The target is the transcriptional regulator MraZ from Algoriphagus.

Target sequence: MFNSQYDCKLDPKGRLVLPAKIKAAIPEANGSALMLRMAEDKCLALYPMNEYKKLESQVRSLSINNAEQRKLQRSFFITSVEVELDSSGRLLIPKIYQSYGELEKEVVVVGMGSRIEIWNPDKYLQNIISDPADLSQLMEKYLS

Starting minibinder sequence: SNDPDALVEVSPDQQMLMRAVLNWLDGILAADPGNREYRSLTRELRALYEKPSPIWTQREYRKMKRLVRRSVAAILAAQ

Structure prediction before any mutation:
Amino acid sequence: MFNSQYDCKLDPKGRLVLPAKIKAAIPEANGSALMLRMAEDKCLALYPMNEYKKLESQVRSLSINNAEQRKLQRSFFITSVEVELDSSGRLLIPKIYQSYGELEKEVVVVGMGSRIEIWNPDKYLQNIISDPADLSQLMEKYLS
Amino acid sequence: SNDPDALVEVSPDQQMLMRAVLNWLDGILAADPGNREYRSLTRELRALYEKPSPIWTQREYRKMKRLVRRSVAAILAAQ
């Protein structure tokens, strides 16, 4: 469901029409609200509310007695904002988020399992893995 | 935690790695669609990748690690 990529456009006001397959994969019980976050590598992430609540609960519960974890908790909440899907499947990306993601007229919208990602196309291309030897290196880095 | 039901977060980097591995497996499988190992790896890893939450059980997380390691080894062997 969140597992394909689409070339999309922002309108001049910063509105994005979600691809129909991505919109259809959002649980009906979710309603119209999504949580938008500043993610790694200048990516923006959108979460269904139930997925965001799970993540929020874990962020609130992890290592609150650790100064570095307290910094991460604060950063998590400051970089999150609720956005609304309208009846046409559009959402407004706030200007600060557009600036963070370096988003212009052209964007790439990607399903990534639990979340939707919104990318500047050039940043997205920089993050594709095209050499299988790189898979082995990344596997060792991220699954150690 | 050793508890297989304990919760763990799959990072965005780990989700990106799963996607990249699946893209490679799909390409190899398109060229050799009767290969049972590639079909099995792809099916099992895609089921995990498509979970709606990054918050998984430790059991699911360990299964993902095994599947990714087997898949990368198979991808490299196919080159």
């Amino acid at each position: 469901m969140f597992n394909s990529q689409y070339d999309c456009k922002l309108d001049p006001k910063g509105r994005l029409v979600l691809p129909a397959k991505i919109k259809a994969a959002i649980p009906e019980a979710n309603g119209s609200a999504l949580m938008l976050r500043m993610a790694e590598d200048k990516c923006l992430a959108l979460y269904p509310m139930n997925e965001y609540k799970k993540l929020e609960s874990q962020v609130r519960s992890l290592s609150i007695n650790n100064a570095e974890q307290r910094k991460l908790q604060r950063s998590f909440f400051i970089t999150s904002v609720e956005v609304e899907l309208d009846s046409s499947g559009r959402l407004l990306i706030p200007k600060i988020y557009q600036s963070y993601g370096e988003l212009e007229k052209e964007v790439v919208v990607v399903g990534m399992g639990s979340r939707i990602e919104i990318w500047n196309p050039d940043k997205y291309l920089q993050n594709i893995i095209s050499d299988p030897a790189d898979l082995s290196q990344l596997m060792e880095k991220y699954l150690s | 935690s050793n508890d297989p039901d304990a919760l763990v977060e799959v990072s965005p980097d780990q989700q990106m790695l799963m996607r990249a591995v699946l893209n490679w497996l799909d390409g190899i499988l398109a060229a050799d669609p009767g290969n049972r190992e590639y079909r099995s790896l792809t099916r099992e890893l895609r089921a995990l990748y498509e979970k709606p939450s990054p918050i998984w059980t430790q059991r699911e997380y360990r299964k993902m690690k095994r599947l990714v390691r087997r898949s990368v080894a198979a991808i490299l062997a196919a080159q």

Every structure and binding outcome described here was computed, not measured.

## Mutant 1: Glu9Met + Pro54Thr

Neither Glu9, in the binder's short strand, nor Pro54, in a loop, kept steady contact with the target. With both substituted, the predicted association was on par with the running best, the starting design. The complex could not be modelled confidently, so the tie said little, and neither substitution was kept.

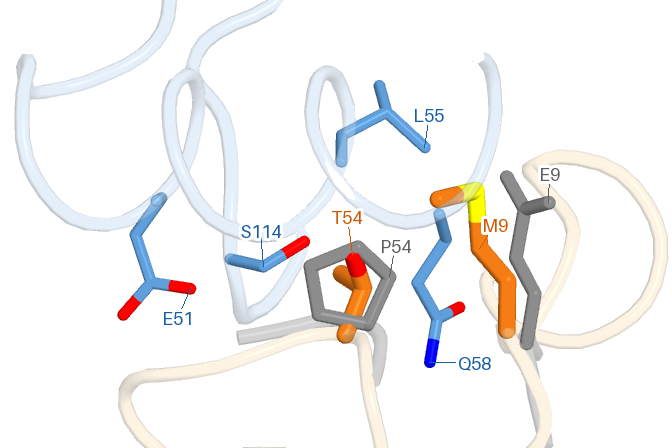
Glu9Met + Pro54Thr overlaid on the earlier pose, with old side chains gray, new ones orange, and target Glu51, Leu55, Gln58 and Ser114 blue. Only one of the repeated predictions is pictured each time, with dashes for its possible hydrogen bonds; the description keeps to bonds found in a majority of the models.

## Mutant 2: Asp13Asn

Asp13, in the binder's first helix, rested against target Tyr142, close to the like charge of target Asp41. The Asp13Asn variant was predicted to bind about as strongly as the running best. The pose shifted, and asparagine retained the tyrosine contact. Removing the charge brought no evident benefit, so Asp13 stayed.

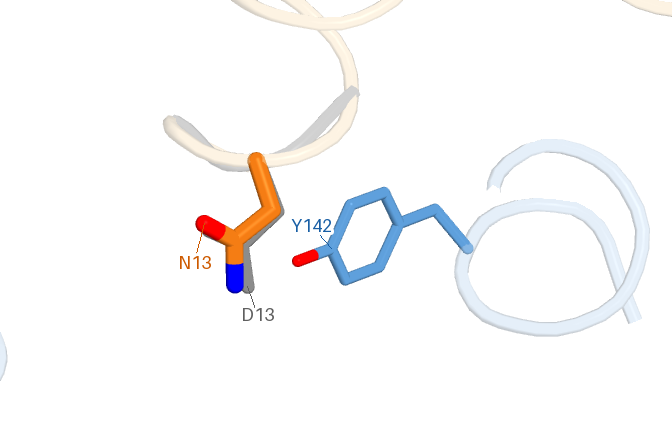
Asp13Asn beside target Tyr142, with the old binder overlaid on the new pose.

## Mutant 3: Leu17Ala

Binder Leu17, one turn further along, nestled among target Leu138, Met139 and Leu143. The predicted interface for Leu17Ala was worse than that of the running best, and no reliable pose emerged. A methyl group probably could not fill the hydrophobic space that leucine had occupied. Leu17 was retained.

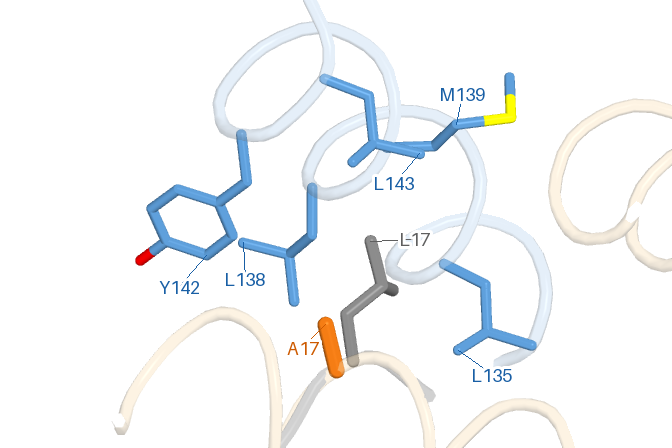
Leu17Ala overlaid on the earlier pose, near target Leu138, Met139 and Leu143.

## Mutant 4: Pro12Thr + Gln15Ile

In the first helix, binder Pro12 touched target Glu40, while Gln15 had no stable partner on the target. Together, these substitutions left the predicted interaction essentially alone. Thr12 reached both Glu40 and Asp41 of the target, but Ile15 found nothing to hold. The extra contact apparently counted for little, and the pair was dropped.

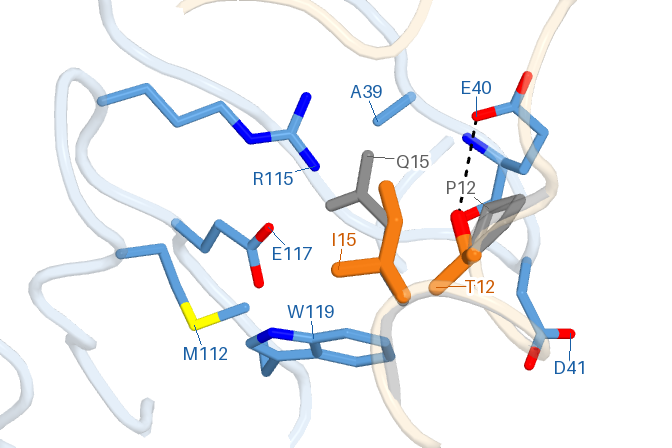
Pro12Thr + Gln15Ile near target Glu40 and Asp41, with the old binder overlaid on the new pose.

## Mutant 5: Gln15Glu + Glu50Ala

Like Gln15, Glu50 in the binder's second helix made no lasting target contact. Predicted binding after the two substitutions was about unchanged. The pose moved, but neither new residue engaged the target, which probably explained the indifference. The starting design remained the running best.

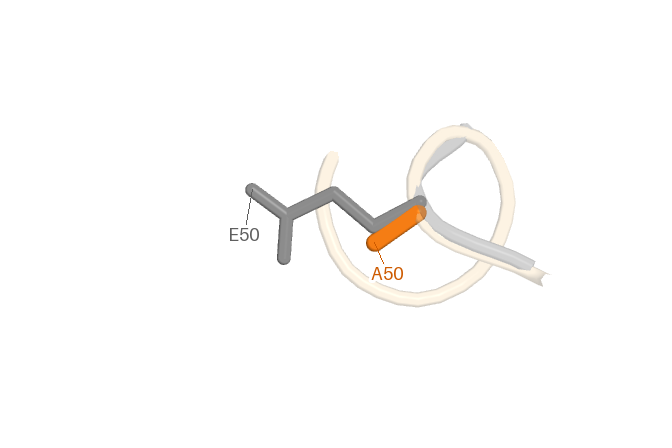
Glu50Ala, with the old binder overlaid on the new pose and no target residue close enough to draw.

## Mutant 6: Met16Leu + Val72Tyr

Binder Met16 lay against target Asn127, and Val72, in the third helix, against target Leu135, Ser136 and Met139. For the binder carrying both substitutions, the predicted association was disfavored relative to the running best. Its placement was uncertain. Tyrosine may have been too bulky for the valine's niche, but the loss of methionine's flexibility could also have been responsible. Both were discarded.

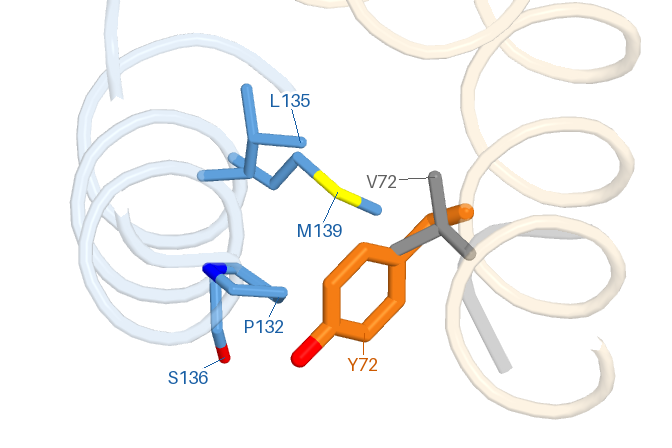
Val72Tyr beside target Pro132, Leu135, Ser136 and Met139.

## Mutant 7: Asn23Leu

Asn23 sat in the binder's first helix without a steady target contact. The Asn23Leu variant was predicted to engage the target more strongly than the running best did. In a shifted pose, leucine met target Asp122 and Leu125, and binder Met16 also reached Leu125. Replacing a polar amide with a nonpolar side chain likely extended the helix's hydrophobic binding face. This mutant became the running best.

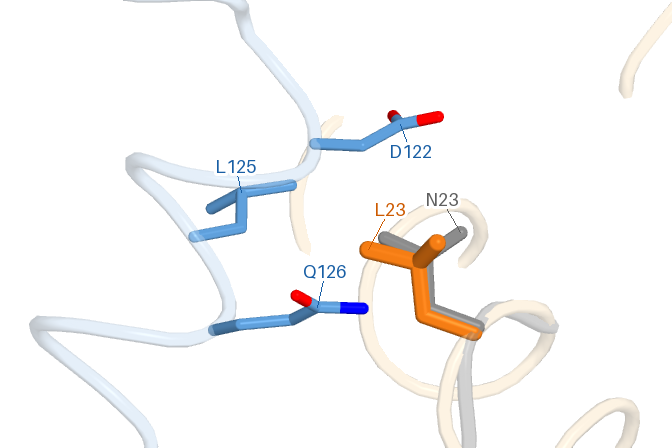
Asn23Leu near target Asp122, Leu125 and Gln126, with the old binder overlaid on the new pose.

## Mutant 8: Asp13Asn

In the Leu23 background, binder Asp13 still touched target Tyr142 but was no longer close to target Asp41. The predicted interface for Asp13Asn was about equal to that of the running best. Asparagine again preserved the tyrosine contact, suggesting that size mattered more here than charge. It was not adopted.

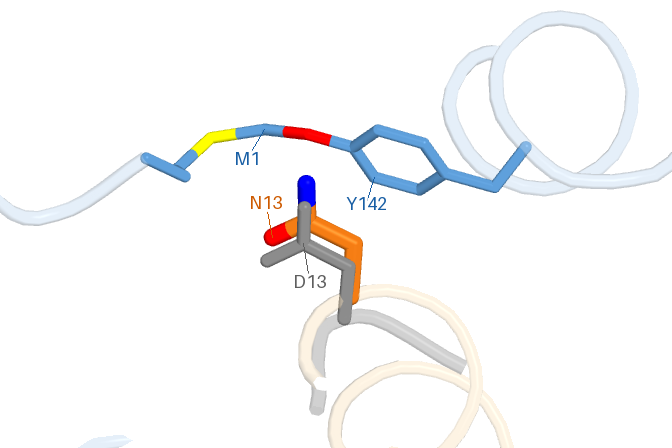
Asp13Asn with target Met1 and Tyr142.

## Mutant 9: Arg19Leu

Arg19, in the binder's first helix, now formed a salt bridge with target Asp122 and leaned against target Leu125. Arg19Leu weakened the predicted interaction and left the pose uncertain. Leucine could offer nonpolar surface but no positive charge, so the missing salt bridge was the likely cost. Arg19 stayed.

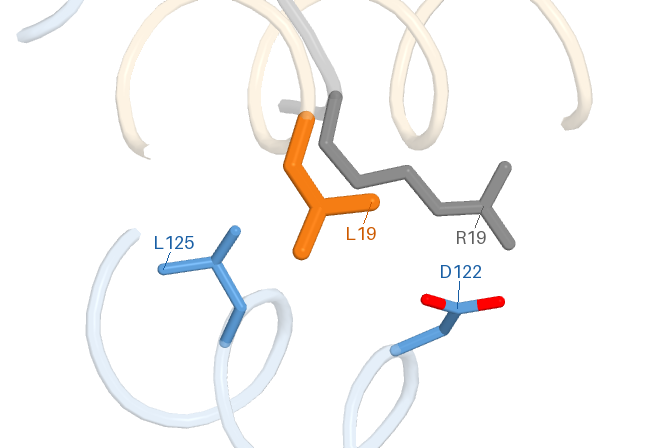
Arg19Leu near target Asp122 and Leu125.

## Mutant 10: Trp24Leu

Binder Trp24, also in the first helix, hydrogen-bonded to the backbone of target Ile129 and covered target Ser130, Pro132 and Leu135. Predicted binding after Trp24Leu was sharply reduced, with no dependable pose. Leucine lacks both the broad ring and the hydrogen-bond donor of tryptophan, so hydrophobicity alone seemed insufficient. Trp24 was retained.

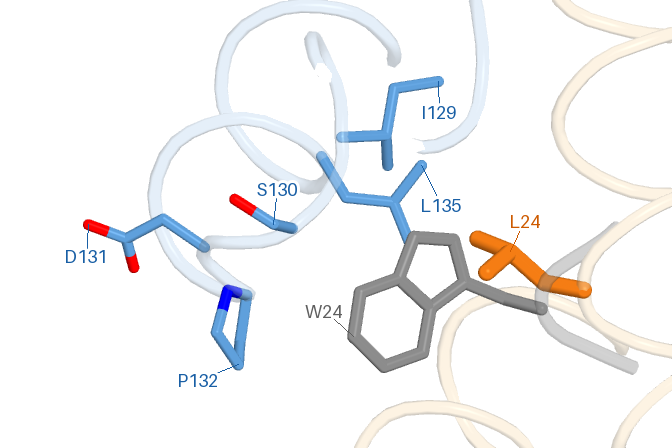
Trp24Leu near target Ile129, Ser130, Pro132 and Leu135.

## Mutant 11: Gln15His

Binder Gln15 still had no consistent contact with the target. For the binder carrying Gln15His, the predicted association was on par with the running best. Histidine stayed out of the interface, as isoleucine and glutamate had, so this position appeared to contribute little. The substitution was not kept.

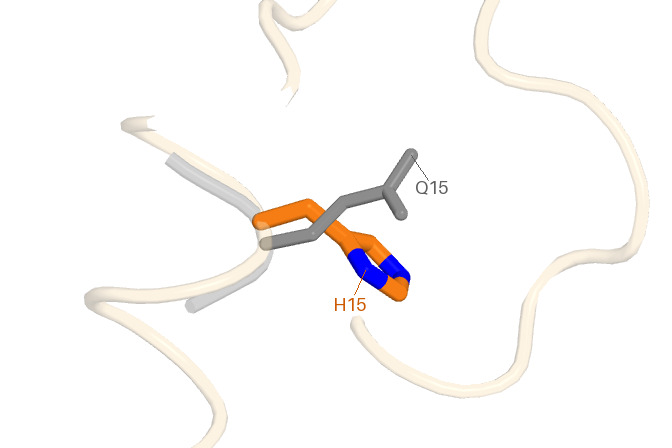
Gln15His, with no target residue close enough to draw.

## Mutant 12: Asp13Phe

This mutant returned to binder Asp13 and its contact with target Tyr142. The Asp13Phe variant was predicted to bind less strongly than the running best, and could not be placed with confidence. Since asparagine had been tolerated twice, the ring's bulk or hydrophobicity was a likelier problem than the loss of charge. Asp13 remained.

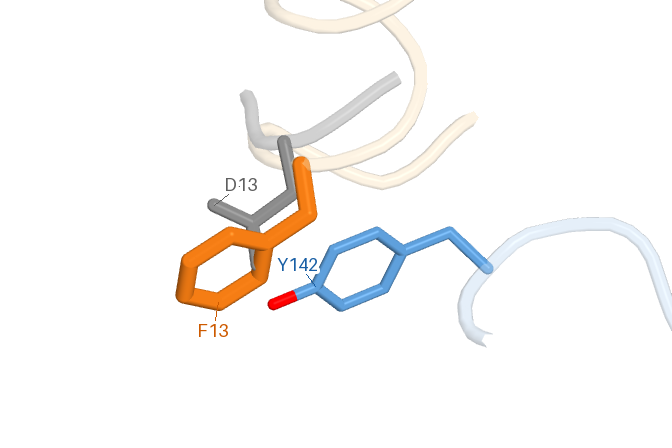
Asp13Phe beside target Tyr142.

## Mutant 13: Ala20Ser

Ala20, in the binder's first helix, only grazed target Leu125, Ile129 and Leu135. The predicted interface for Ala20Ser was far better than that of the running best. Serine sat against Ile129 and hydrogen-bonded to its backbone, suggesting that a small hydroxyl-bearing side chain could anchor this target loop without crowding it.

The pose also shifted. Binder Met16 traded target Leu125 for Asn127 and Tyr142, Leu17 traded target Leu138 for Tyr142, and Gln14 lost target Leu143. The gain may therefore have reflected a reseating of the whole helix. Ser20 joined Leu23 in the running best.

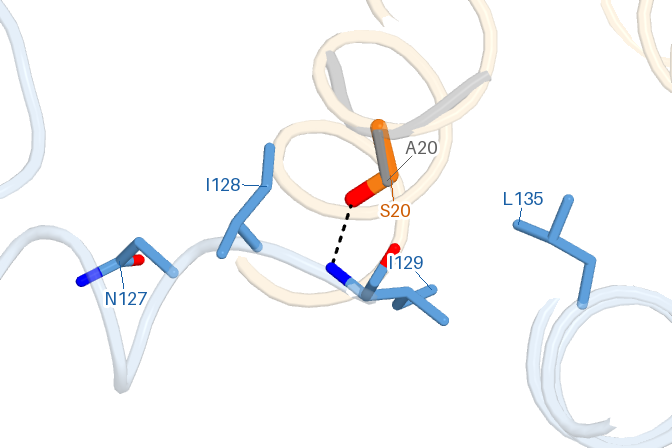
Ala20Ser near target Asn127, Ile128, Ile129 and Leu135, with the old binder overlaid on the new pose.

## Mutant 14: Arg19Asn

In the new pose, binder Arg19 formed salt bridges with target Asp41 and Glu117, lay against target Trp119, and hydrogen-bonded to the backbone of target Asn127. Arg19Asn greatly weakened the predicted interaction, and no trustworthy pose was found. Asparagine, like leucine before it, is shorter and uncharged, so the position probably needed arginine's reach and charge. Arg19 was kept.

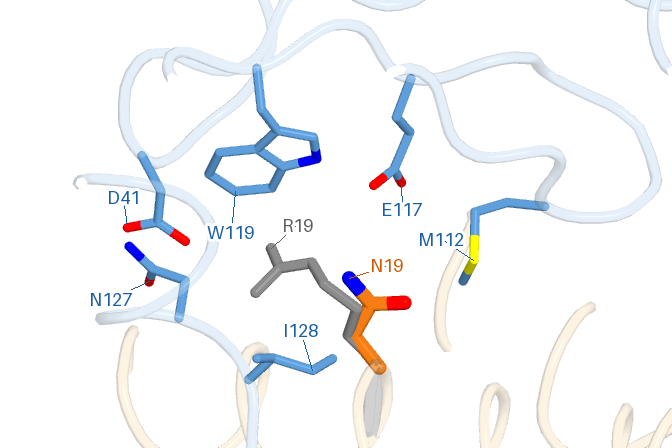
Arg19Asn overlaid on the earlier pose, near target Asp41, Glu117, Trp119 and Asn127.

## Mutant 15: Ser53Ala

Ser53, in the loop after the binder's second helix, touched target Leu62. Predicted binding after Ser53Ala was roughly unchanged. Alanine just brushed target Leu72, while binder Tyr49 gained contact with target Glu117 and binder Ile55 lost target Glu68. The hydroxyl seemed dispensable, but removing it offered no advantage, and Ser53 stayed.

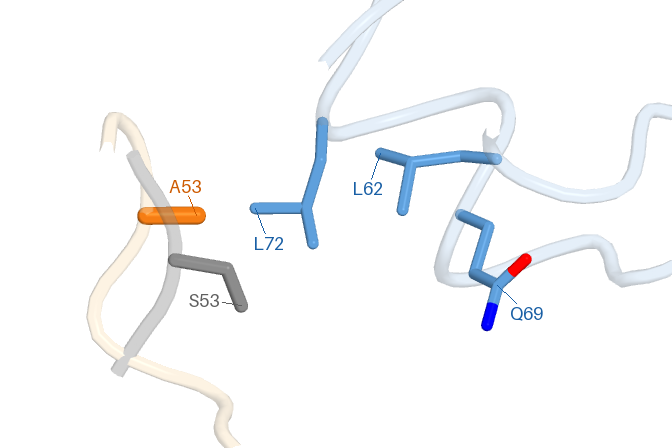
Ser53Ala near target Leu62, Gln69 and Leu72.

## Mutant 16: Glu50Gln + Leu76Pro

Binder Glu50 by now hydrogen-bonded to both the side chain and backbone of target Ser114, and Leu76, near the binder's C-terminus, rested on target Pro132. For the binder carrying both substitutions, the predicted association was favored over the running best.

Gln50 hydrogen-bonded to the backbone of target Met112 and lay along target Arg115, whereas Pro76 made no steady contact. Binder Met16 gained target Ile128, Tyr49 gained target Glu117 but lost a hydrogen bond to Arg115, and Pro52 moved from target Leu55 and Gln58 to Phe76. Glutamine's amide can donate a hydrogen bond to a backbone carbonyl, which glutamate normally cannot, and proline may have reshaped the tail. Neither substitution was tested alone, so the credit could not be divided. Both were carried forward.

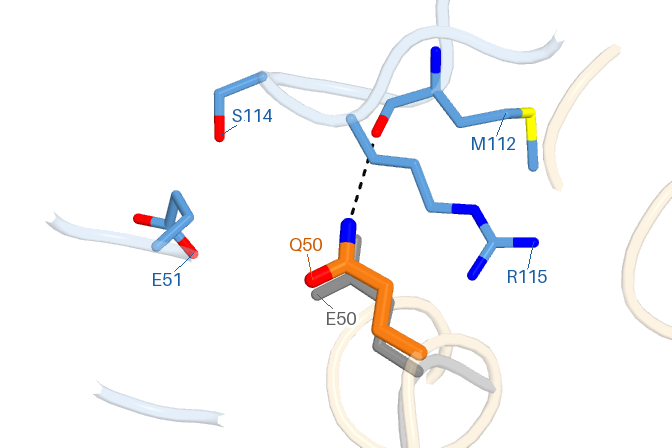
Glu50Gln near target Glu51, Met112, Ser114 and Arg115.

## Mutant 17: Ala77Tyr

Ala77, in the binder's tail, sat against target Pro132. The Ala77Tyr variant was predicted to engage the target far less strongly than the running best did. Tyr77 made a backbone-to-backbone hydrogen bond with target Ala133, binder Gln50 bonded to target Ser114, and binder Ile75 reached target Leu135. However, binder Arg19 lost its salt bridge to target Glu117, and Leu23 and Trp24 both lost target Phe2. Accommodating the large ring may have disturbed the first helix's more valuable contacts. Ala77 was retained.

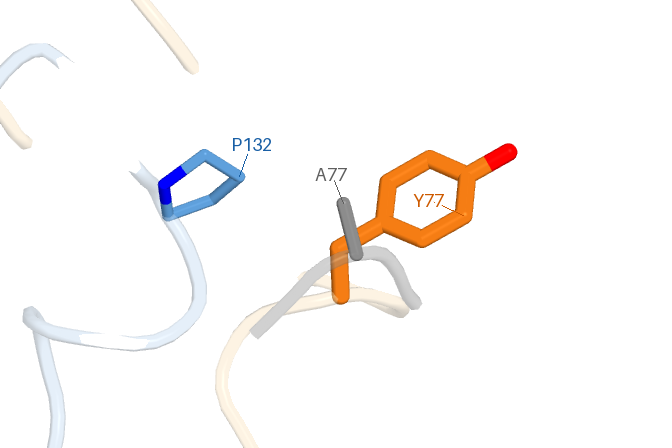
Ala77Tyr beside target Pro132.

## The final design

The best design overall was mutant 16, carrying Ala20Ser + Asn23Leu + Glu50Gln + Leu76Pro. It was predicted to bind far better than the starting design, with a confidently modelled interface.

Final sequence: SNDPDALVEVSPDQQMLMRSVLLWLDGILAADPGNREYRSLTRELRALYQKPSPIWTQREYRKMKRLVRRSVAAIPAAQ

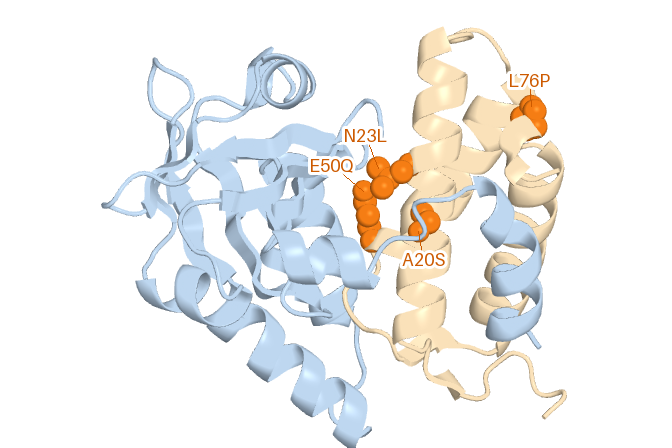
The final complex, with the target pale blue, the binder pale orange, and side chains that differ from the start as orange spheres.

## What the target wants from a binder

The predictions favored an interface centered on the binder's first helix. Position 19 called for a long, positive side chain reaching target Asp41 and Glu117, and position 20 for a small hydroxyl bonded to the target's Ile129 backbone. Around these polar anchors, hydrophobic bulk was preferred: Leu17 against target Met139, Tyr142 and Leu143, Leu23 against target Phe2, Val110, Met112 and Ile128, and Trp24 against target Phe2, Pro132 and Leu135.

The other helices supplied supporting contacts, although their individual value was not established. Binder Arg46, Tyr49 and Gln50 gathered around target Met112, with Gln50 favored only as tested alongside Pro76. Binder Val68 and Val72 lined the target's C-terminal helix, and Arg69 paired with its Glu140.

The predictions argued against shrinking binder Leu17 or Trp24, replacing Arg19 with a shorter neutral residue, placing a large aromatic at 13 or 77, or combining Leu16 with Tyr72. They tolerated aspartate or asparagine at 13, serine or alanine at 53, and every residue tried at 15.